The target is a LexA repressor DNA-binding domain-containing protein from Pseudomonadota.

Target sequence: MSGTLMMSQKQIAIIRAIMRGNAEGDFVDLDELLKLLPYTTTKQSLQFSIRALIKHGLIEKRPREVRRGRARRVLAPTLLAYRLMGEGIPGT

Starting nanobody (VHH) sequence: QVQLQESGGGLVQAGGSLRLSCAASGSVSRFTVMTWYRQAPGKQREWVATMYSDRVPDYASSVEGRFTLSRDNAKNTVYLQMNSLKPEDTAVYYCNLRSPSSSYWGQGTQVTVSS

In silico complex, binder last:
Amino acid sequence: MSGTLMMSQKQIAIIRAIMRGNAEGDFVDLDELLKLLPYTTTKQSLQFSIRALIKHGLIEKRPREVRRGRARRVLAPTLLAYRLMGEGIPGT
Amino acid sequence: QVQLQESGGGLVQAGGSLRLSCAASGSVSRFTVMTWYRQAPGKQREWVATMYSDRVPDYASSVEGRFTLSRDNAKNTVYLQMNSLKPEDTAVYYCNLRSPSSSYWGQGTQVTVSS
């Protein structure tokens, strides 16, 4: 069972950015998230990472919101993500 | 219902130090993320530093090495120790508290760094 919660540095950065949210105090959409990450990536690669985090129950989709003139998918951390980040995540 | 109060701002000469406090009152979840933002006149609000719920801090590159976050969970208070202050640090500093369901803002505290 060891290692089932091992996360990459990129996955940790993604969860932290989603937990932080945007400067309006709201959860981020994908374009906002891309700007907040401490590393350079493509939107396509980020979407792949998000799908994996959703599958593992760490990130969830929220209802779409109109932002910058278009409906945007909003992303939020799950309670599990808050617990893992609060109890010391491996690799941090 | 959570209320935030920032304090510790003021006027200081370049190179000086200030310690900001953000005290939370009300029904505060232990699963919270506390963030400092700042806004200078005519500029957009800028992220400064975040204390994640695992007590790991993260800093904007412009302040890393000069600013230090700490957290006192017994008092529900986060501190921002600001050293080696520069005129470009002049801004209103805002505290944000985010929980799984909501976020809250304080009214801000003014920091002015004179040259």

All structures here are computer models, and every effect on binding is predicted from them rather than measured.

Round 1 changes the binder by Val33Asp/Arg98Tyr, with residues numbered sequentially along each chain. Val33, in CDR1, rests against target Met19, while Arg98, in CDR3, lies against target Phe27 and hydrogen-bonds to the Gly25 backbone. Think of this pair as a large downgrade to predicted binding. The binder shifts to a different pose, where Asp33 forms a salt bridge with target Arg62 and Tyr98 meets target Met19 and Phe27. These contacts apparently cannot replace the original ones, though neither change can be blamed alone. The starting sequence remains the working design.

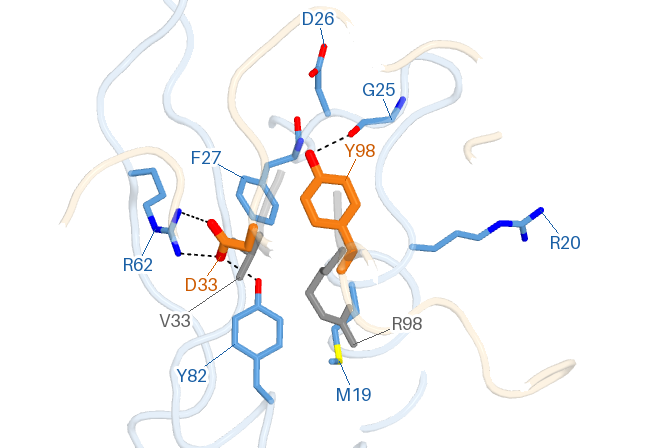
Val33Asp/Arg98Tyr near target Met19, Phe27, Arg62 and Tyr82, with the old binder laid onto the new pose, old side chains gray, new ones orange and target residues blue. The close-ups each come from a single predicted structure, whose polar contacts are dashed; some don't hold up in repeat predictions, and the text doesn't count them.

Round 2 tries Asp54Trp in CDR2. Asp54 forms a salt bridge with target Arg16, touches Met85 and Gly86, and shares a backbone hydrogen bond with Met85. The variant is predicted to bind far more loosely than the working design. No reliable pose emerges, so new contacts are unknown. Losing the charge pair and adding a bulky ring are both plausible causes.

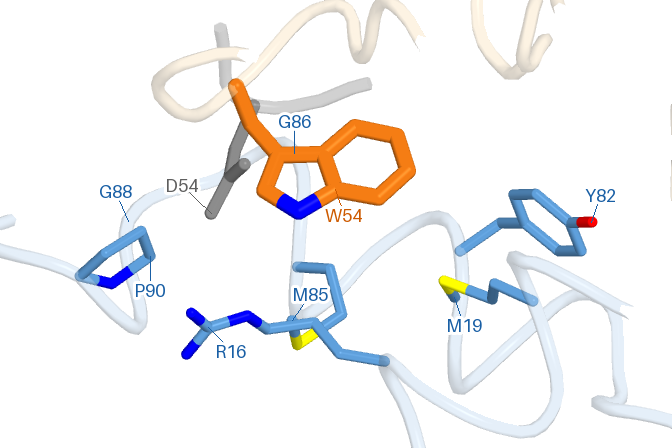
Asp54Trp with target Arg16, Met85 and Gly86.

Round 3 makes Ser99Asp in CDR3, where the serine only grazes target Tyr82. Should it be adopted, the target is expected to be held more tightly. Asp99 hydrogen-bonds to Tyr82 through its backbone, so the new side chain may help indirectly by settling the loop. The change enters the working design.

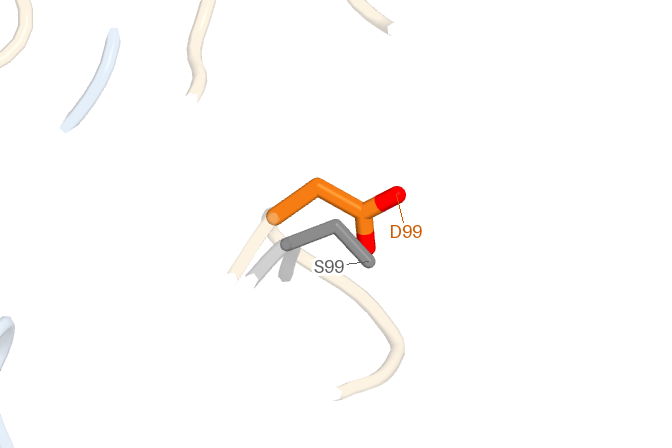
Ser99Asp, with no target residue close enough to be drawn.

Round 4 combines Ser53Arg/Arg98Ile. Ser53, in CDR2, brushes target Met19, Tyr82, Met85 and Gly86. Arg98 lies against target Phe27 and now hydrogen-bonds to the backbones of Met19, Gly25 and Asp26. Think of the combination as a major setback for modelled binding. The variant cannot be placed with confidence. An isoleucine side chain cannot donate arginine's hydrogen bonds, and arginine may crowd position 53; either could be responsible.

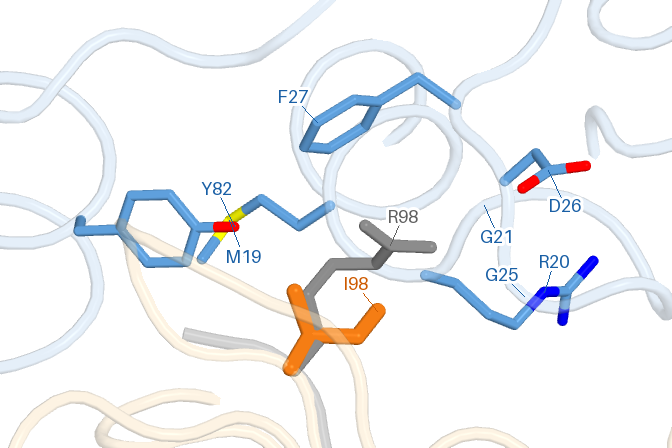
Arg98Ile near target Met19, Gly25, Asp26 and Phe27, with the variant laid onto the earlier pose.

Round 5 tests Tyr52Phe/Ser53Pro in CDR2. Tyr52 leans on target Arg16 and hydrogen-bonds to its backbone, while Ser53 has only its glancing contacts. The prediction is a tighter binder than the working design. Phe52 keeps the contact with Arg16, and both new residues reach target Met19. Arg16 also gains a hydrogen bond with the binder's Val56 backbone and a salt bridge with its Asp58, although binder Asp54 leaves target Gly86. A less polar, stiffer loop probably suits the methionine's greasy surface. Both changes are carried forward.

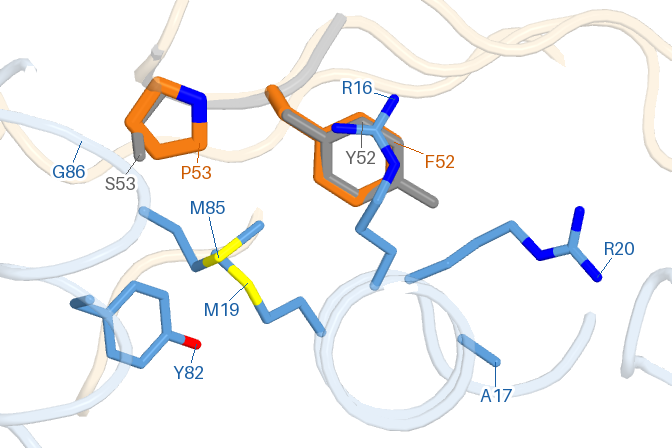
Tyr52Phe/Ser53Pro with target Arg16, Met19, Arg20 and Met85.

Round 6 introduces Phe31Trp/Pro100Ala/Ser103Gln. Phe31, in CDR1, covers target Leu79, Tyr82 and Arg83. In CDR3, Pro100 touches target Tyr82 and Ser103 hydrogen-bonds to the target's Gly25 backbone. Should these changes be adopted, the computed hold on the target will be tighter.

Trp31 keeps Tyr82 and Arg83 and extends along the target helix to Gly86 and Glu87, leaving Leu79 to Ala100, which also touches Tyr82. Gln103 only skims target Gly25 and Asp26. Tyr82 gains contact with binder Val33 and recovers a lapsed bond to the Asp99 backbone, while the binder gives up Pro53's contact with Met19 and its backbone-directed bonds to target Met85 and Asp26. Broader coverage of the helix may outweigh these losses, but the credit cannot be divided. All three changes join the working design.

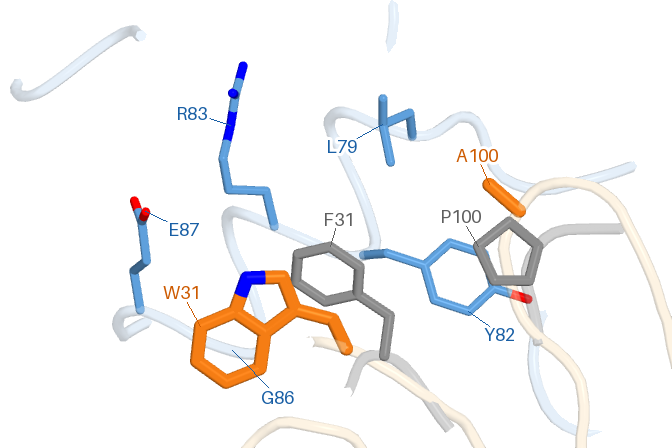
Phe31Trp/Pro100Ala with target Leu79, Tyr82, Arg83, Gly86 and Glu87.

Round 7 pairs Val56Thr/Ser102Gly. Val56, in CDR2, bonds to target Arg16 through its backbone, and Ser102, in CDR3, has no lasting target contact. Think of this pair as about neutral for predicted binding. Thr56 also hydrogen-bonds to Arg16, Gly102 stays unengaged, and nearby contacts reshuffle around target Met19 and Met85. One hydrogen bond seems simply to replace another, and the working design stands.

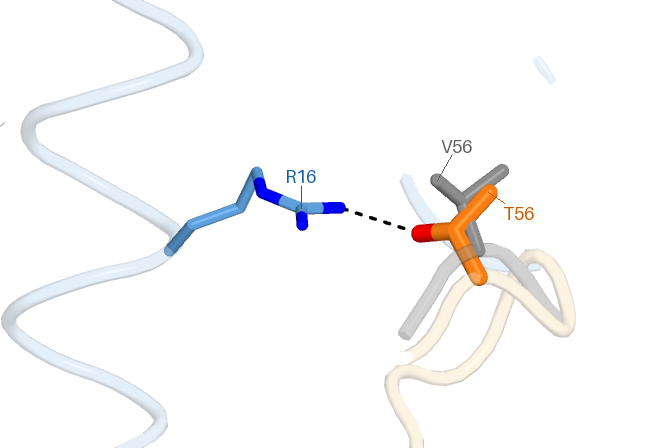
Val56Thr beside target Arg16.

Round 8 reverses a CDR2 charge with Asp58Arg. In the working design, Asp58 now makes only slight contact with target Arg16. The variant is modelled as a much looser binder. Arg58 finds no steady partner, and binder Val56 loses its backbone bond to Arg16, resting against it instead. Repulsion between the arginines is a likely reason: charge can matter even where direct contact is slight.

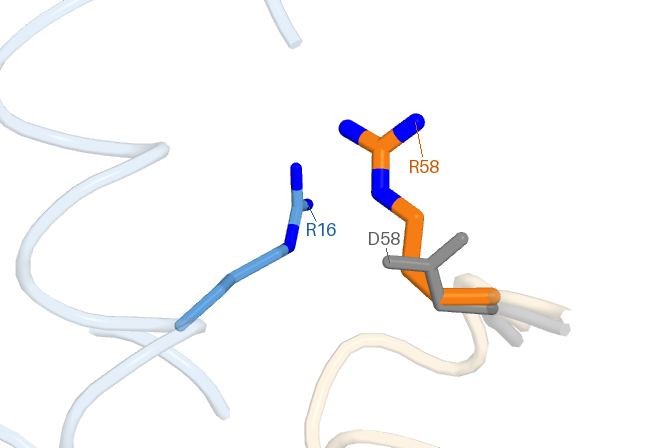
Asp58Arg with target Arg16.

Round 9 takes Val56Thr alone, again replacing the valine whose backbone bonds to target Arg16. Should it be adopted, the target is predicted to be held about equally tightly. Thr56 hydrogen-bonds to Arg16, and binder Pro53 regains target Met19. This suggests that round 7 was not hiding a gain cancelled by a loss. Valine stays.

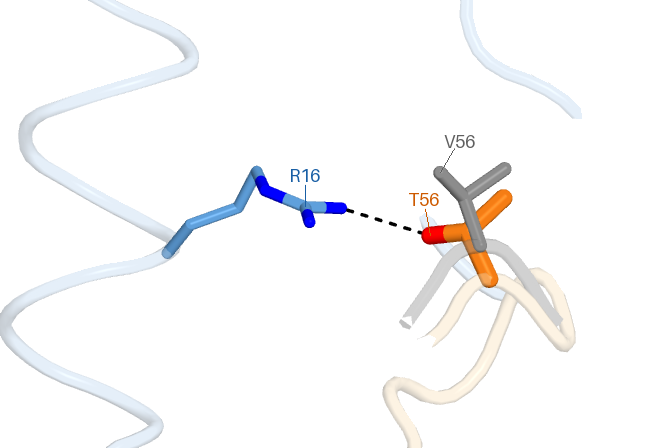
The single change Val56Thr next to target Arg16.

Round 10 tries Ser101Leu at a CDR3 position with no consistent target contact. Think of it as a neutral change for computed binding. Leucine finds no partner either, and is not kept. Extra hydrophobic surface presumably helps only when it has something to cover.

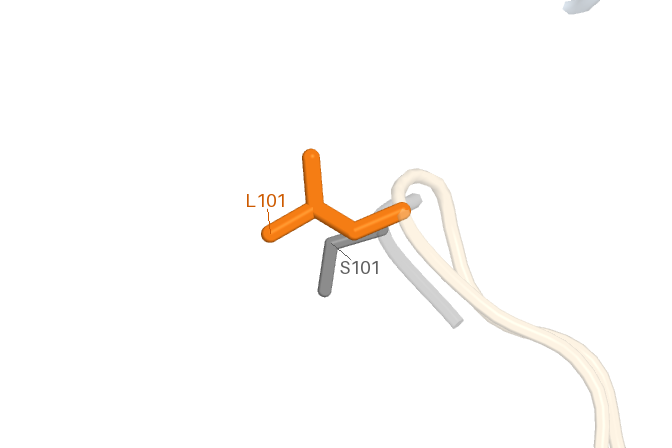
Ser101Leu, with no target residue near enough to show.

Round 11 groups Arg55Gly/Val56Thr/Ser102Gly. Of the old residues, only Val56 steadily engages the target, at Arg16. The prediction puts this variant on par with the working design. Thr56 both touches and hydrogen-bonds to Arg16, while neither glycine makes a lasting contact. The binder's side chains at 55 and 102 appear dispensable, but removing them brings no clear benefit, so nothing is carried forward.

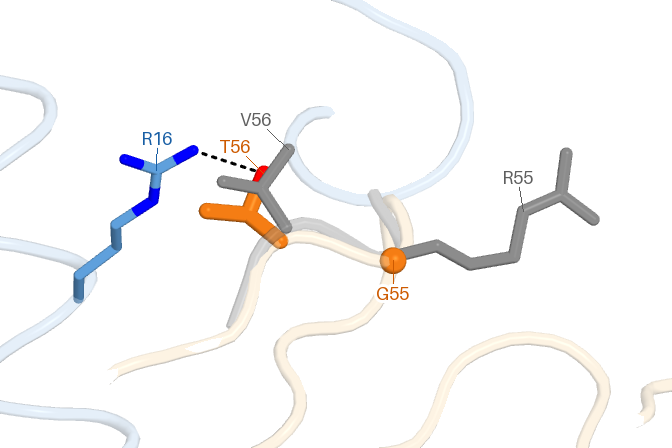
Arg55Gly/Val56Thr near target Arg16.

Round 12 makes Asp58Glu, lengthening the acid that just reaches target Arg16. Should it be adopted, the expected grip on the target will be about the same. Glu58 lies against Arg16 and forms a salt bridge, so contacts alone do not explain the result. The cost of ordering a longer side chain and stripping away its water may offset the attraction. Aspartate stays.

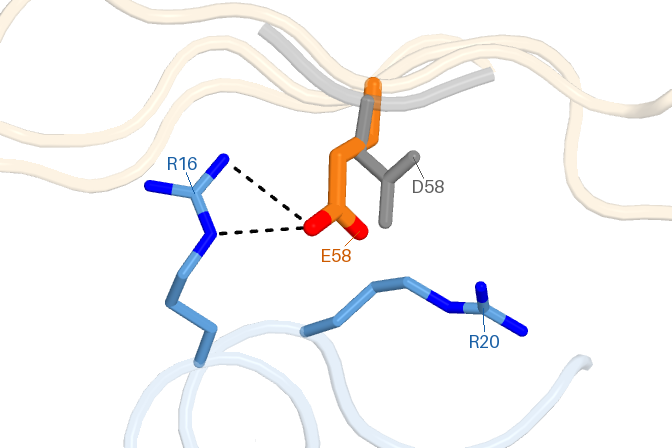
Asp58Glu with target Arg16 and Arg20.

Round 13 tests Asp54Arg, replacing the acid that pairs with target Arg16 and touches Met85. Think of this as a steep drop in predicted binding. Arg54 instead meets target Gly86 and Glu87, hydrogen-bonding to the Gly86 backbone. Binder Val33 and Pro53 lose their respective contacts with target Tyr82 and Met85. Together with round 2, this suggests that position 54 needs a small acid, although size and charge have not been separated.

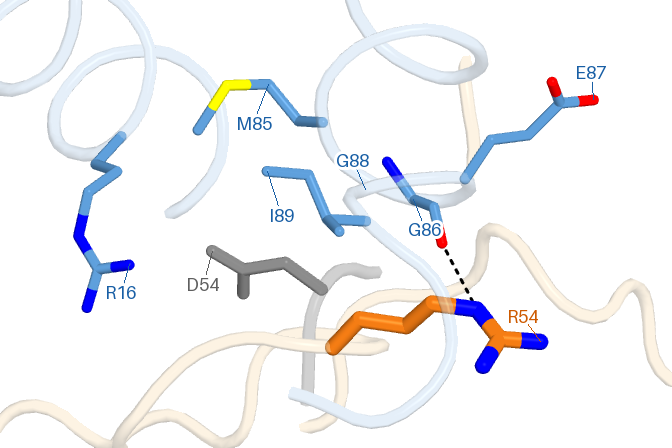
Asp54Arg among target Arg16, Met85, Gly86 and Glu87.

Round 14 applies Trp31Phe/Phe52Glu/Arg98Ser. Trp31 covers target Tyr82, Arg83, Gly86 and Glu87; Phe52 sits among target Arg16, Met19, Arg20 and Met85; and Arg98 holds the target's Gly25 backbone and Phe27. The computed result is a far looser binder than the working design. There is no dependable pose to inspect. Placing a charge beside the methionines and shortening residue 98 could each be costly, and the smaller ring at 31 may contribute.

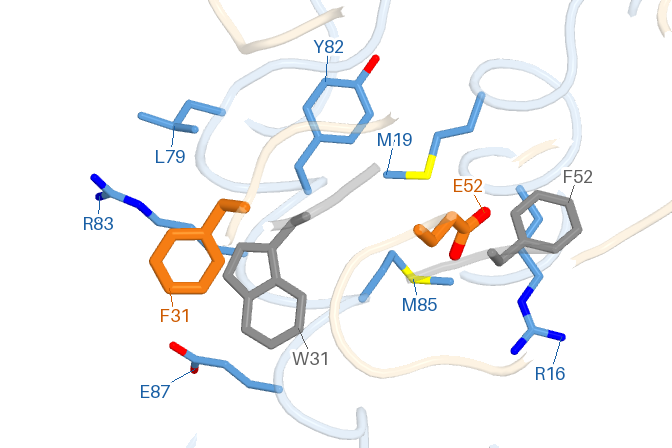
Trp31Phe/Phe52Glu with target Arg16, Met19, Tyr82, Arg83 and Met85.

Round 15 combines Val33Glu/Asp99Ser. Val33 nestles against target Met19 and Tyr82, and the Asp99 backbone bonds to that tyrosine. Should the pair be adopted, the target is predicted to be held much more weakly. The model settles on no convincing arrangement. Serine undoes the change from round 3, and glutamate, like aspartate in round 1, puts an acid at a largely nonpolar contact. Both may play a part.

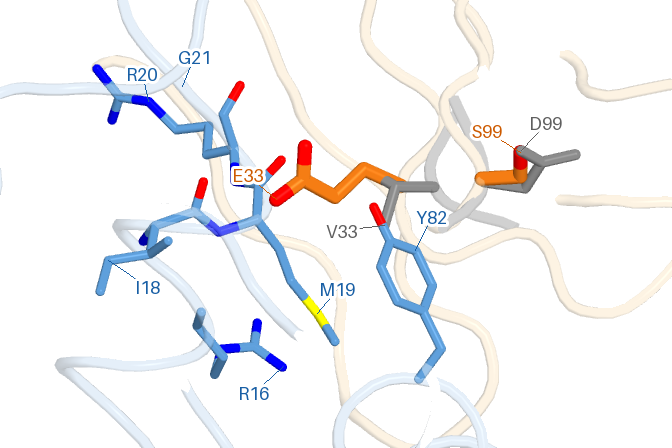
Val33Glu/Asp99Ser near target Met19 and Tyr82, with the variant laid onto the earlier pose.

Round 16 introduces Asp99Leu/Ala100Lys. Asp99 makes its backbone bond to target Tyr82, and Ala100 touches target Leu79 and Tyr82. Think of these changes as a large downgrade to modelled binding. Leu99 rests on Tyr82, while Lys100 touches Leu79 and takes over the backbone bond. So much contact survives that it hardly explains the drop. One possibility is that the more positive loop is unwelcome near target Arg83.

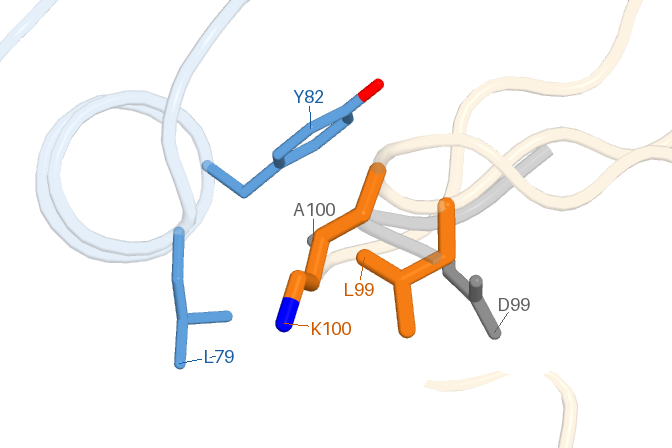
Asp99Leu/Ala100Lys with target Leu79 and Tyr82.

The best design overall is the working design from round 6, carrying Phe31Trp/Tyr52Phe/Ser53Pro/Ser99Asp/Pro100Ala/Ser103Gln. It is predicted to bind far better than the start, and its interface is modelled with confidence.

Final sequence: QVQLQESGGGLVQAGGSLRLSCAASGSVSRWTVMTWYRQAPGKQREWVATMFPDRVPDYASSVEGRFTLSRDNAKNTVYLQMNSLKPEDTAVYYCNLRDASSQYWGQGTQVTVSS

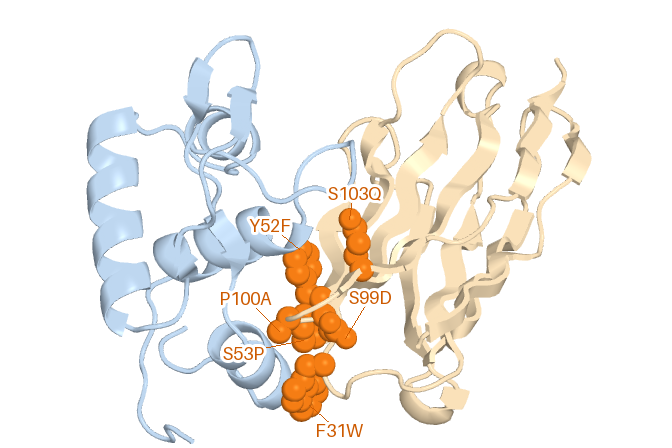
The whole final complex, with the target pale blue, the binder pale orange and side chains that differ from the start as orange spheres.

The predictions favor a binder that covers the target's helices around Met19, Leu79, Tyr82 and Met85 with nonpolar side chains. Here that means aromatic rings at binder positions 31 and 52, supported by compact Val33, Pro53 and Ala100, though these were varied only in combinations. Aspartate at 99 is the one improvement demonstrated alone. The binder's framework adds Tyr37 and Trp105 against the target's Asn22 to Gly25 loop, and Trp47 against Arg20; none of these was varied.

Around that core, the predictions favor a small acid at binder position 54 to pair with target Arg16, either acid at 58, and arginine at 98 to reach the target's Gly25 backbone and Phe27. The changes tried at binder positions 55, 56, 101 and 102 make little difference. The clearest things to avoid are arginine at 54 or 58 and tryptophan at 54. On the less direct evidence of combined changes, the predictions also disfavor acids at 33 or 52, arginine at 53, replacing Arg98, and leucine at 99 together with lysine at 100.